# Designing a minibinder for the ATP synthase epsilon chain

The target is the epsilon chain of ATP synthase from Alphaproteobacteria, a subunit of the enzyme's central stalk.

Target sequence: MTKIRLEIISPEKTLANLEVTMAVLPGEGGEFGVLFGHENYITTITPGVINVYQDEAITEKYIVSAGTVKVTSELCTVIIDEAVSADKINFEQFESRLAETIREMEKESSEIVKDELKDEIKYLEEALKFRV

The binder has 77 residues and four helices. Starting sequence: SRKKVAKRFQRRAIAFLEHVSPEVARISFEKFIEKFGDSDYGDEVEEILDLADSPDDEDSIEEIKKKIEALFEKILA

A model of the two together, with the target as the first chain:
């Protein structure tokens, strides 16, 4: 099957760079799939899971923060603040960070800052769902 | 928290410029202005967006990054 290149990039480094049959991304309007030949598209994503397909099977899952995605026929570039592979989550660190971020949000008076902290909370919560 | 959030927007904008396109970087700057800007910074933001629409090279990208950083320092001061 023809594949599309998936890049997941943070400001500090490339987090993933691989050829995939399909990726399903957490769009603000709902989950959407990208495959080879996708029309050009720029949109935002919410904190959630990118499911990577090789053929008909999910082979990778990345938990991602909010960000922006640009899709062309051969390339899907995801720009986010951070991501973690589902099998590499440090649950103790994520739990501690979640508690701290909630306390920070409760003290915050700015709705703009609160909204950003809510996105971070959602990212951490999505990752913690993978805890066994 | 305001400083932390503003640094996130700055980092996103720089990453878009370096890895994706000036078009995507413009979207990030416009969202930042909606959240944090006022009229005193409009000219600086337009200068940055104009430079970001130009062809990329390493020296141009570094200059744009410095202007973004300086703008964010002024807004957060």
């Amino acid at each position: 099957m023809t594949k599309i290149r998936l890049e997941i990039i943070s400001p500090e480094k490339t987090l993933a760079n691989l050829e995939v049959t399909m990726a399903v991304l957490p769009g603000e309007g709902g989950e959407f799939g990208v495959l080879f030949g996708h029309e050009n598209y720029i949109t935002t994503i919410t904190p959630g899971v990118i499911n990577v397909y090789q053929d008909e099977a999910i082979t990778e899952k990345y938990i991602v923060s909010a960000g922006t995605v640009k899709v062309t026929s051969e390339l899907c570039t995801v720009i986010i603040d951070e991501a973690v592979s589902a099998d590499k989550i440090n649950f103790e660190q994520f739990e501690s960070r979640l508690a701290e971020t909630i306390r920070e949000m409760e003290k915050e008076s700015s709705e703009i800052v609160k909204d950003e902290l809510k996105d971070e909370i959602k990212y951490l919560e999505e990752a913690l769902k993978f805890r066994v | 928290s305001r400083k932390k959030v503003a640094k996130r927007f700055q980092r996103r904008a720089i990453a878009f410029l370096e890895h994706v396109s000036p078009e995507v970087a413009r979207i990030s700057f416009e969202k930042f202005i909606e959240k944090f800007g006022d009229s005193d910074y409009g000219d600086e933001v337009e200068e940055i967006l104009d430079l970001a629409d130009s062809p990329d090279d390493e020296d141009s990208i570094e200059e744009i990054k410095k202007k973004i950083e300086a703008l964010f320092e002024k807004i957060l001061a």

The target site combines a strand surface (I9, I42, T68, K70, I79), an acidic loop (D81, E82) and a helical region mixing hydrophobic residues (I112, V113, L117) with glutamates (E104, E116, E120). All structures and changes in binding described here are computed, and none is confirmed by experiment.

Each design modifies the current lead, the best design so far. Initially that is the starting sequence, which cannot be placed reliably on the target.

## Binder helices 1 and 2

Design 1 combines F9R/K35W/F36I across the first two helices, and predicted binding is reduced. Neither it nor the start has a dependable binding mode, so contacts cannot explain the result.

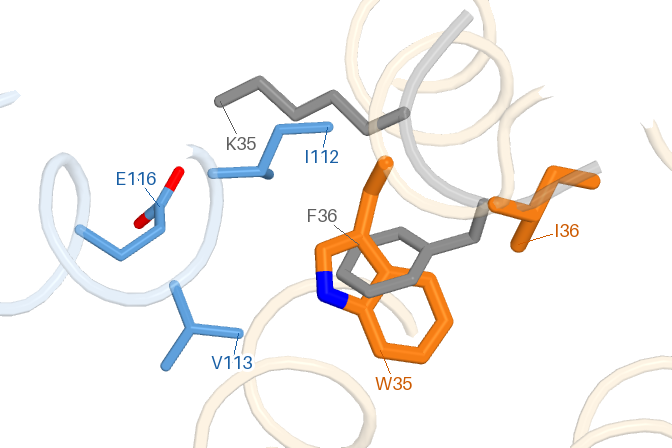
K35W/F36I with target I112, V113 and E116; old side chains are gray, new ones orange and target residues blue. Dashes in these pictures mark polar contacts in a single prediction; a bond that most other predictions lack is treated as absent in the text.

With S1D/R8Y/A15T/V20T, at the N-terminus and along helix 1, design 2 also has reduced predicted binding. Its placement remains uncertain, and no single substitution can be blamed.

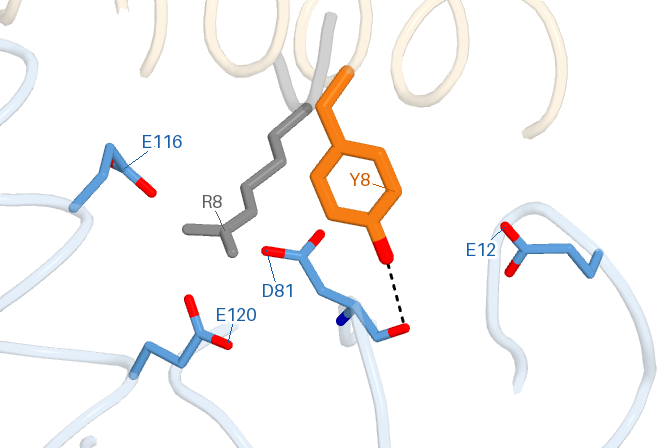
R8Y with target E12, D81, E116 and E120.

Design 3 makes V5L/F9M/F16Y/S21A in and just after helix 1, leaving predicted binding essentially unchanged. These fairly conservative substitutions yield no well-defined complex and are not kept.

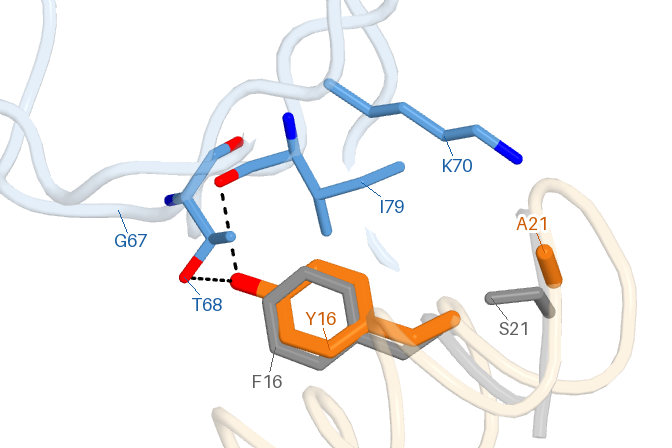
F16Y/S21A with target G67, T68, K70 and I79.

S1Y/R8E/F9D reduces predicted binding in design 4. Two new acids on helix 1 may suit an acidic site poorly, but there is no trustworthy pose to check this against.

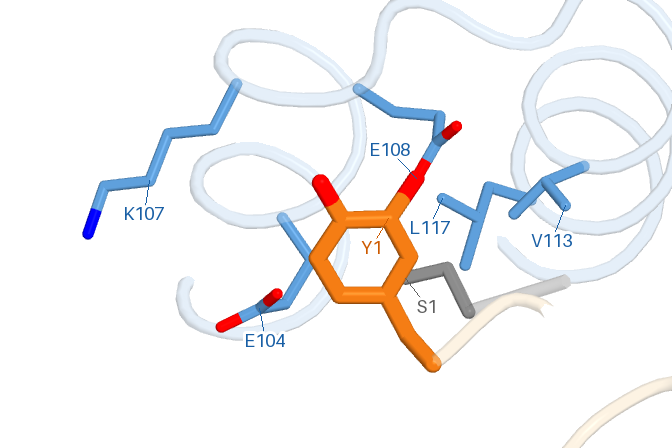
S1Y with target E104, K107, E108, V113 and L117.

Design 5 carries F16Y alone, and predicted binding is improved. The binder now has a defined pose, with Y16 on helix 1 lying against target T68 and I79 and hydrogen bonding to T68. The added hydroxyl plausibly helps orient the ring on this partly polar surface. In design 3, the accompanying substitutions apparently masked its benefit. Design 5 becomes the current lead.

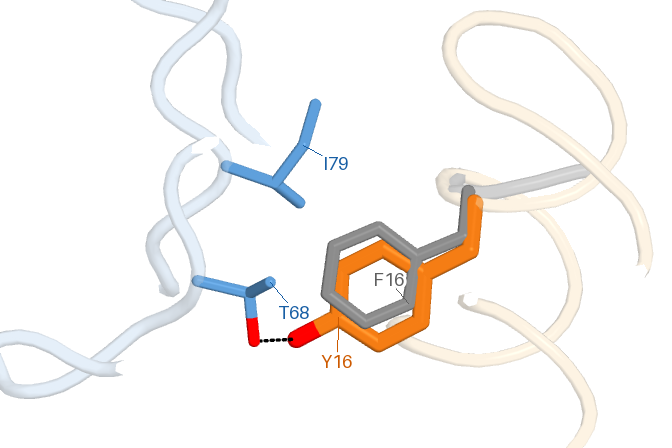
F16Y with target T68 and I79.

## The target helix around I112

In design 6, V5L/K35E/L76E improves predicted binding and is carried forward. Binder L5 touches target V113 and E116, as valine did. On helix 2, E35 keeps lysine's contact with target I112, adds V113 and hydrogen bonds to S110, despite lying near the like-charged E108. Binder V20 also gains target T68, and binder E34 gains I112. Position 76, on helix 4, stays off the interface. K35E is a plausible contributor, though it is not tested alone.

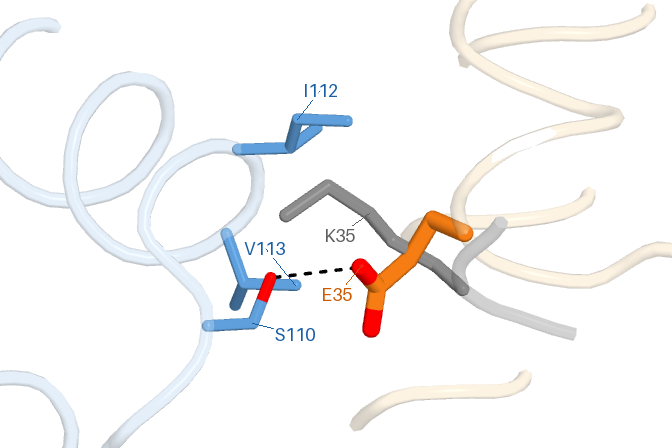
K35E with target S110, I112 and V113, the old binder overlaid on the new pose.

Design 7 introduces L5K/R8E/V24A/E35I, and predicted binding is greatly reduced. The binder no longer docks reliably. Likely causes include a charge replacing hydrophobic L5, an acid where R8 paired with target E120, and loss of the side chain that bonded to target S110. Binder V24 had only grazed target I42 and T68.

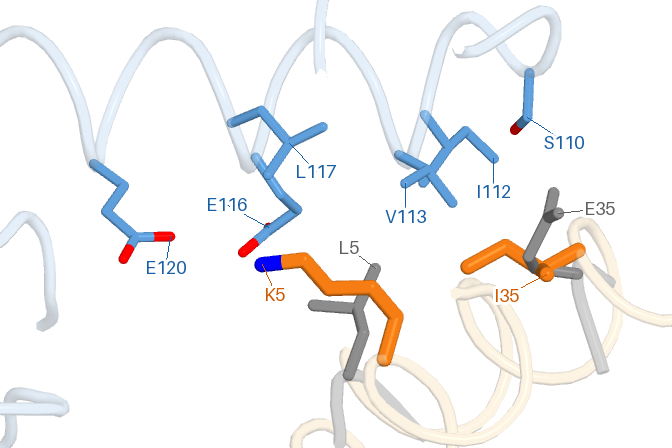
L5K/E35I with target S110, I112, V113, E116, L117 and E120.

## The target's strands and acidic loop

Design 8 places R11Q/A15L in helix 1, and improved predicted binding makes it the current lead. Binder Q11 rests on target P11, as arginine did. Whereas A15 reached only P11, L15 also covers target S10 and I79, suggesting that the larger hydrophobic side chain fills available space. Elsewhere, binder R8 gains a salt bridge to target E82 while approaching the like-charged R97, and binder V20 loses target I79.

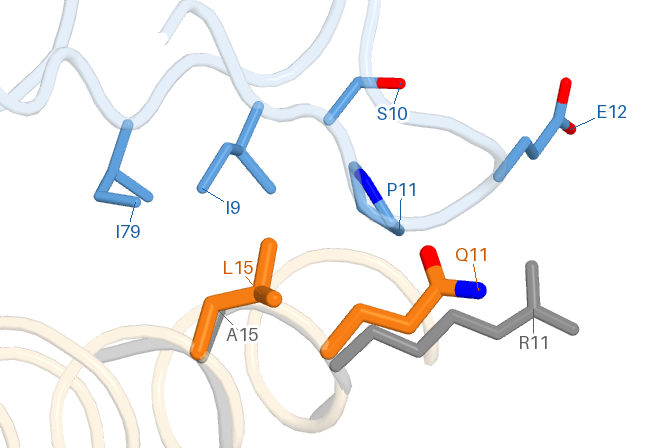
R11Q/A15L with target I9, S10, P11, E12 and I79.

R8K, in design 9, leaves predicted binding about the same and is not kept. Lysine stays against target D81 but loses arginine's salt bridges to E82 and E120. It also avoids target R97, so lost attraction and relieved repulsion may roughly cancel.

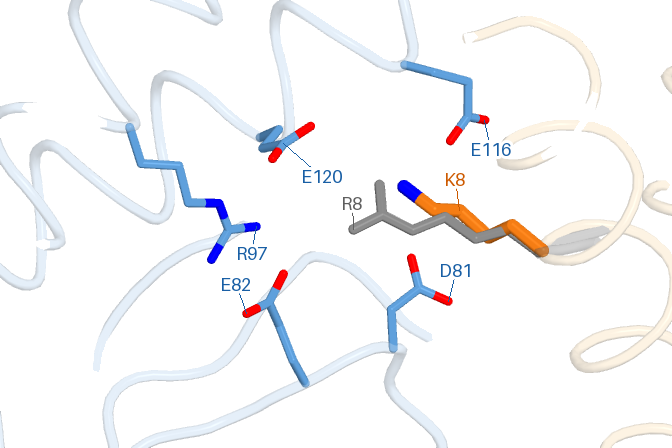
R8K with target D81, E82, R97, E116 and E120.

For design 10, R12N/L15Q/Y16N, predicted binding is sharply reduced. Binder position 12 loses its salt bridges to target D81 and E116. N16 hardly reaches target T68 and I79 and lacks tyrosine's hydrogen bond. Q15 still meets target P11 and I79 and bonds to the S10 backbone, which apparently cannot compensate for shortening the other two side chains.

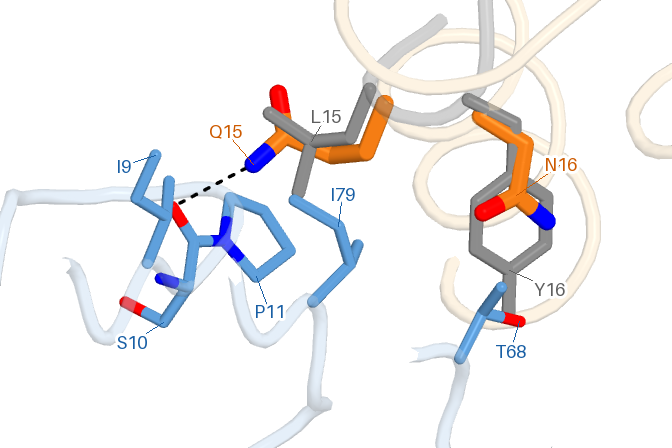
L15Q/Y16N with target I9, S10, P11, T68 and I79.

Design 11 makes only R12Q, which reduces predicted binding. A hydrogen bond to target D81 replaces the salt bridges to D81 and E116, and binder R8 loses target E82. Binder K31 picks up E116, yet the net loss suggests that these acids favor a positive charge at position 12.

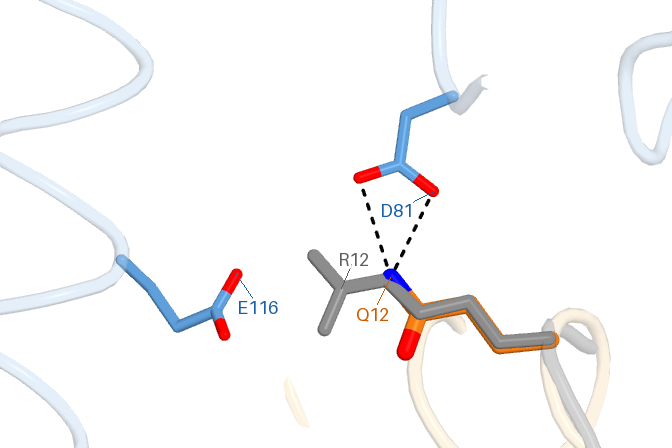
R12Q with target D81 and E116.

With R8Q/Y16E/V20Q, design 12 has reduced predicted binding. Binder Q8 exchanges salt bridges for a hydrogen bond to target D81. E16 retains tyrosine's partners, including the bond to target T68, while Q20 leaves target I42 and T68 for T77 and I79, bonding to the T77 backbone. The cost of burying polar groups beside I79 may outweigh these hydrogen bonds.

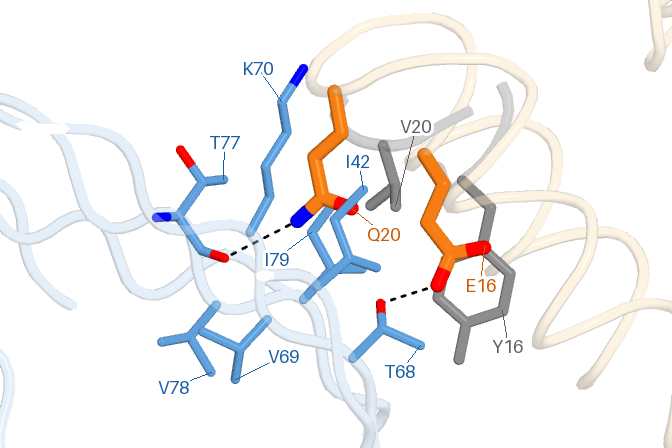
Y16E/V20Q with target I42, T68, V69, K70, T77, V78 and I79.

R8L/L15I/H19Y likewise reduces predicted binding in design 13. Binder L8 touches target D81 but cannot form salt bridges. I15 adds target I9 to leucine's contacts, whereas Y19 keeps I9 and loses histidine's contacts with T77 and I79. Their separate effects are unresolved, and design 8 remains the current lead.

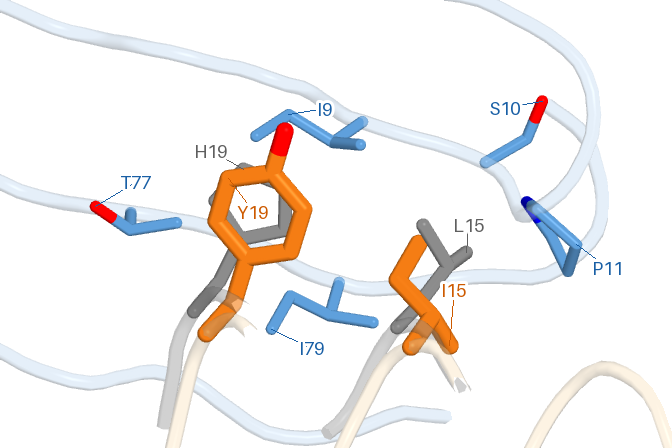
L15I/H19Y with target I9, S10, P11, T77 and I79.

## The two ends of binder helix 1

Design 14 brings K4R/F9M/H19N/V20I; predicted binding is improved and all four are kept. Binder R4 retains the salt bridge to target E120, adds E104 and avoids lysine's proximity to R97. I20 preserves valine's contacts with target I42 and T68 and the backbone hydrogen bond to K70, while extending its packing to K70 and I79. Binder K31 gains target I112 and a salt bridge to E116. By contrast, M9 keeps target E116 but loses I112, and N19 touches only I79. Positions 4 and 20 thus seem the likelier contributors, though neither is isolated.

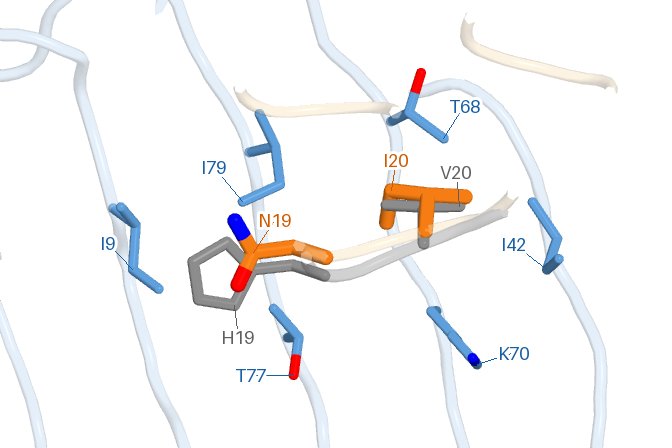
H19N/V20I with target I9, I42, T68, K70, T77 and I79.

In design 15, R4M/L5M reduces predicted binding. Binder M4 has no lasting contact where arginine bridged target E104 and E120, and binder R8 loses target E82. M5 keeps target L117 and adds E116, so the missing charge pairs are the more likely cause.

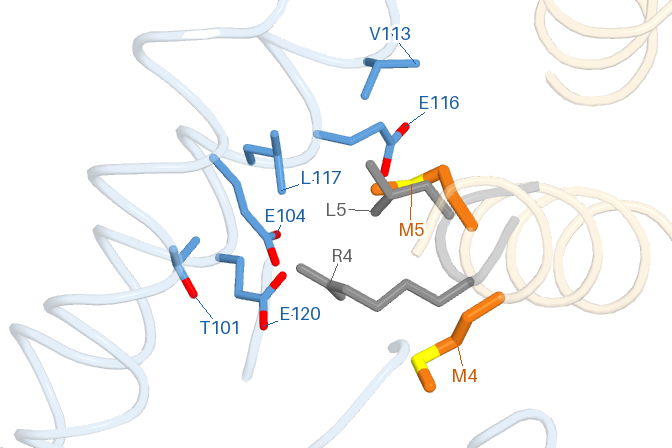
R4M/L5M with target T101, E104, V113, E116, L117 and E120.

## The surface around target E116

Design 16 spreads K31R/L49F/E62K over helices 2, 3 and 4, and becomes the current lead with improved predicted binding. Like lysine, binder R31 lies against target I112 and pairs with E116. Positions 49 and 62 have no persistent target contact before or after, so the contacts leave this gain unexplained.

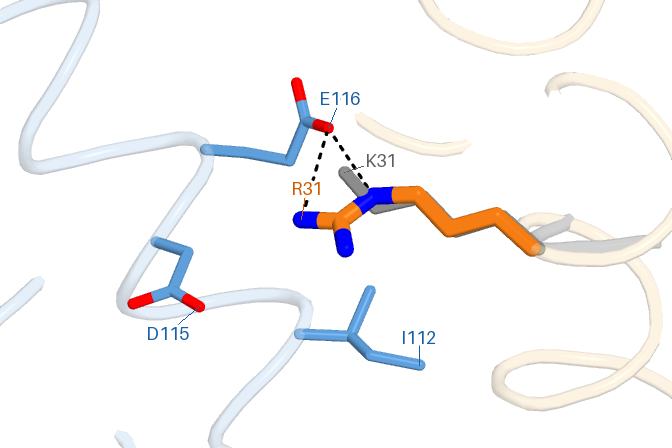
K31R with target I112, D115 and E116.

Design 17 makes M9Q in helix 1, and predicted binding is greatly reduced. Glutamine only brushes target E116, where methionine sat snugly, and binder R31 loses its salt bridge to that residue. New contacts from binder R2 to target E108 and binder F36 to target V113 do not compensate. The two side chains are similar in size, so hydrophobic character probably matters here.

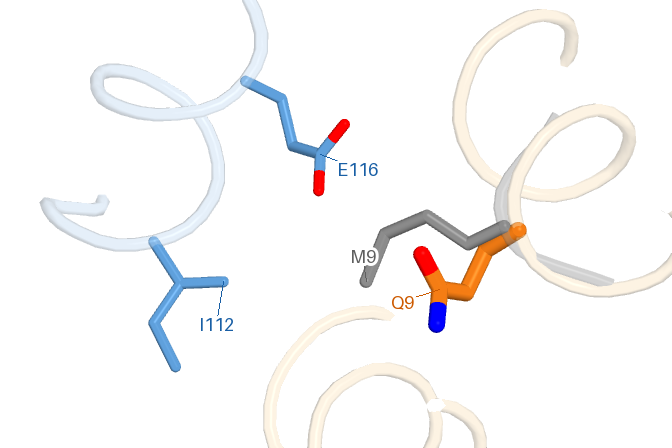
M9Q with target I112 and E116.

## The whole interface

Design 16 is the best overall, with predicted binding greatly improved over the start and a confidently modelled interface. It carries K4R/V5L/F9M/R11Q/A15L/F16Y/H19N/V20I/K31R/K35E/L49F/E62K/L76E.

Final sequence: SRKRLAKRMQQRAILYLENISPEVARISFERFIEEFGDSDYGDEVEEIFDLADSPDDEDSIKEIKKKIEALFEKIEA

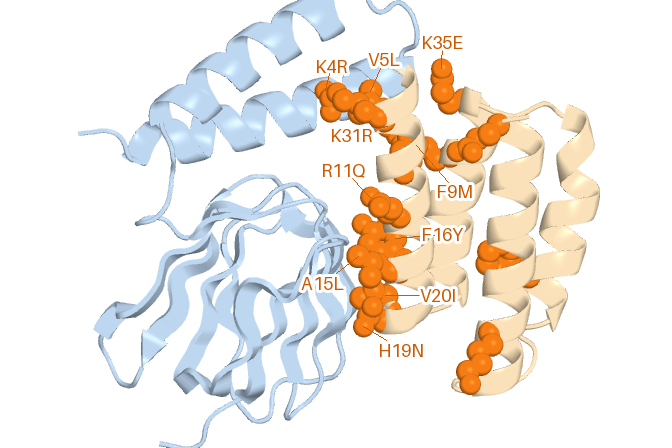
The final complex, with the target pale blue, the binder pale orange and side chains that differ from the start as orange spheres.

The predictions favor a binder whose first helix offers hydrophobic side chains to the target's strands and positive charges to its acids. Single substitutions give the clearest support for binder Y16 on target T68 and I79, R12 between D81 and E116, and a nonpolar residue such as M9 against E116.

Grouped substitutions suggest aliphatic binder residues L15 and I20 on the strands, L5 against target V113 and L117, and R4 beside E104 and E120. On helix 2, R31, E34 and E35 gather around target I112, with E35 bonding to S110. Binder position 8 accepts arginine or lysine.

The predictions argue against neutralizing binder positions 4 or 12, replacing Y16 with a smaller polar residue, putting an acid at position 8, or making positions 5, 9, 15 or 20 polar. Of these cautions, only those for positions 9 and 12 rest on substitutions made alone.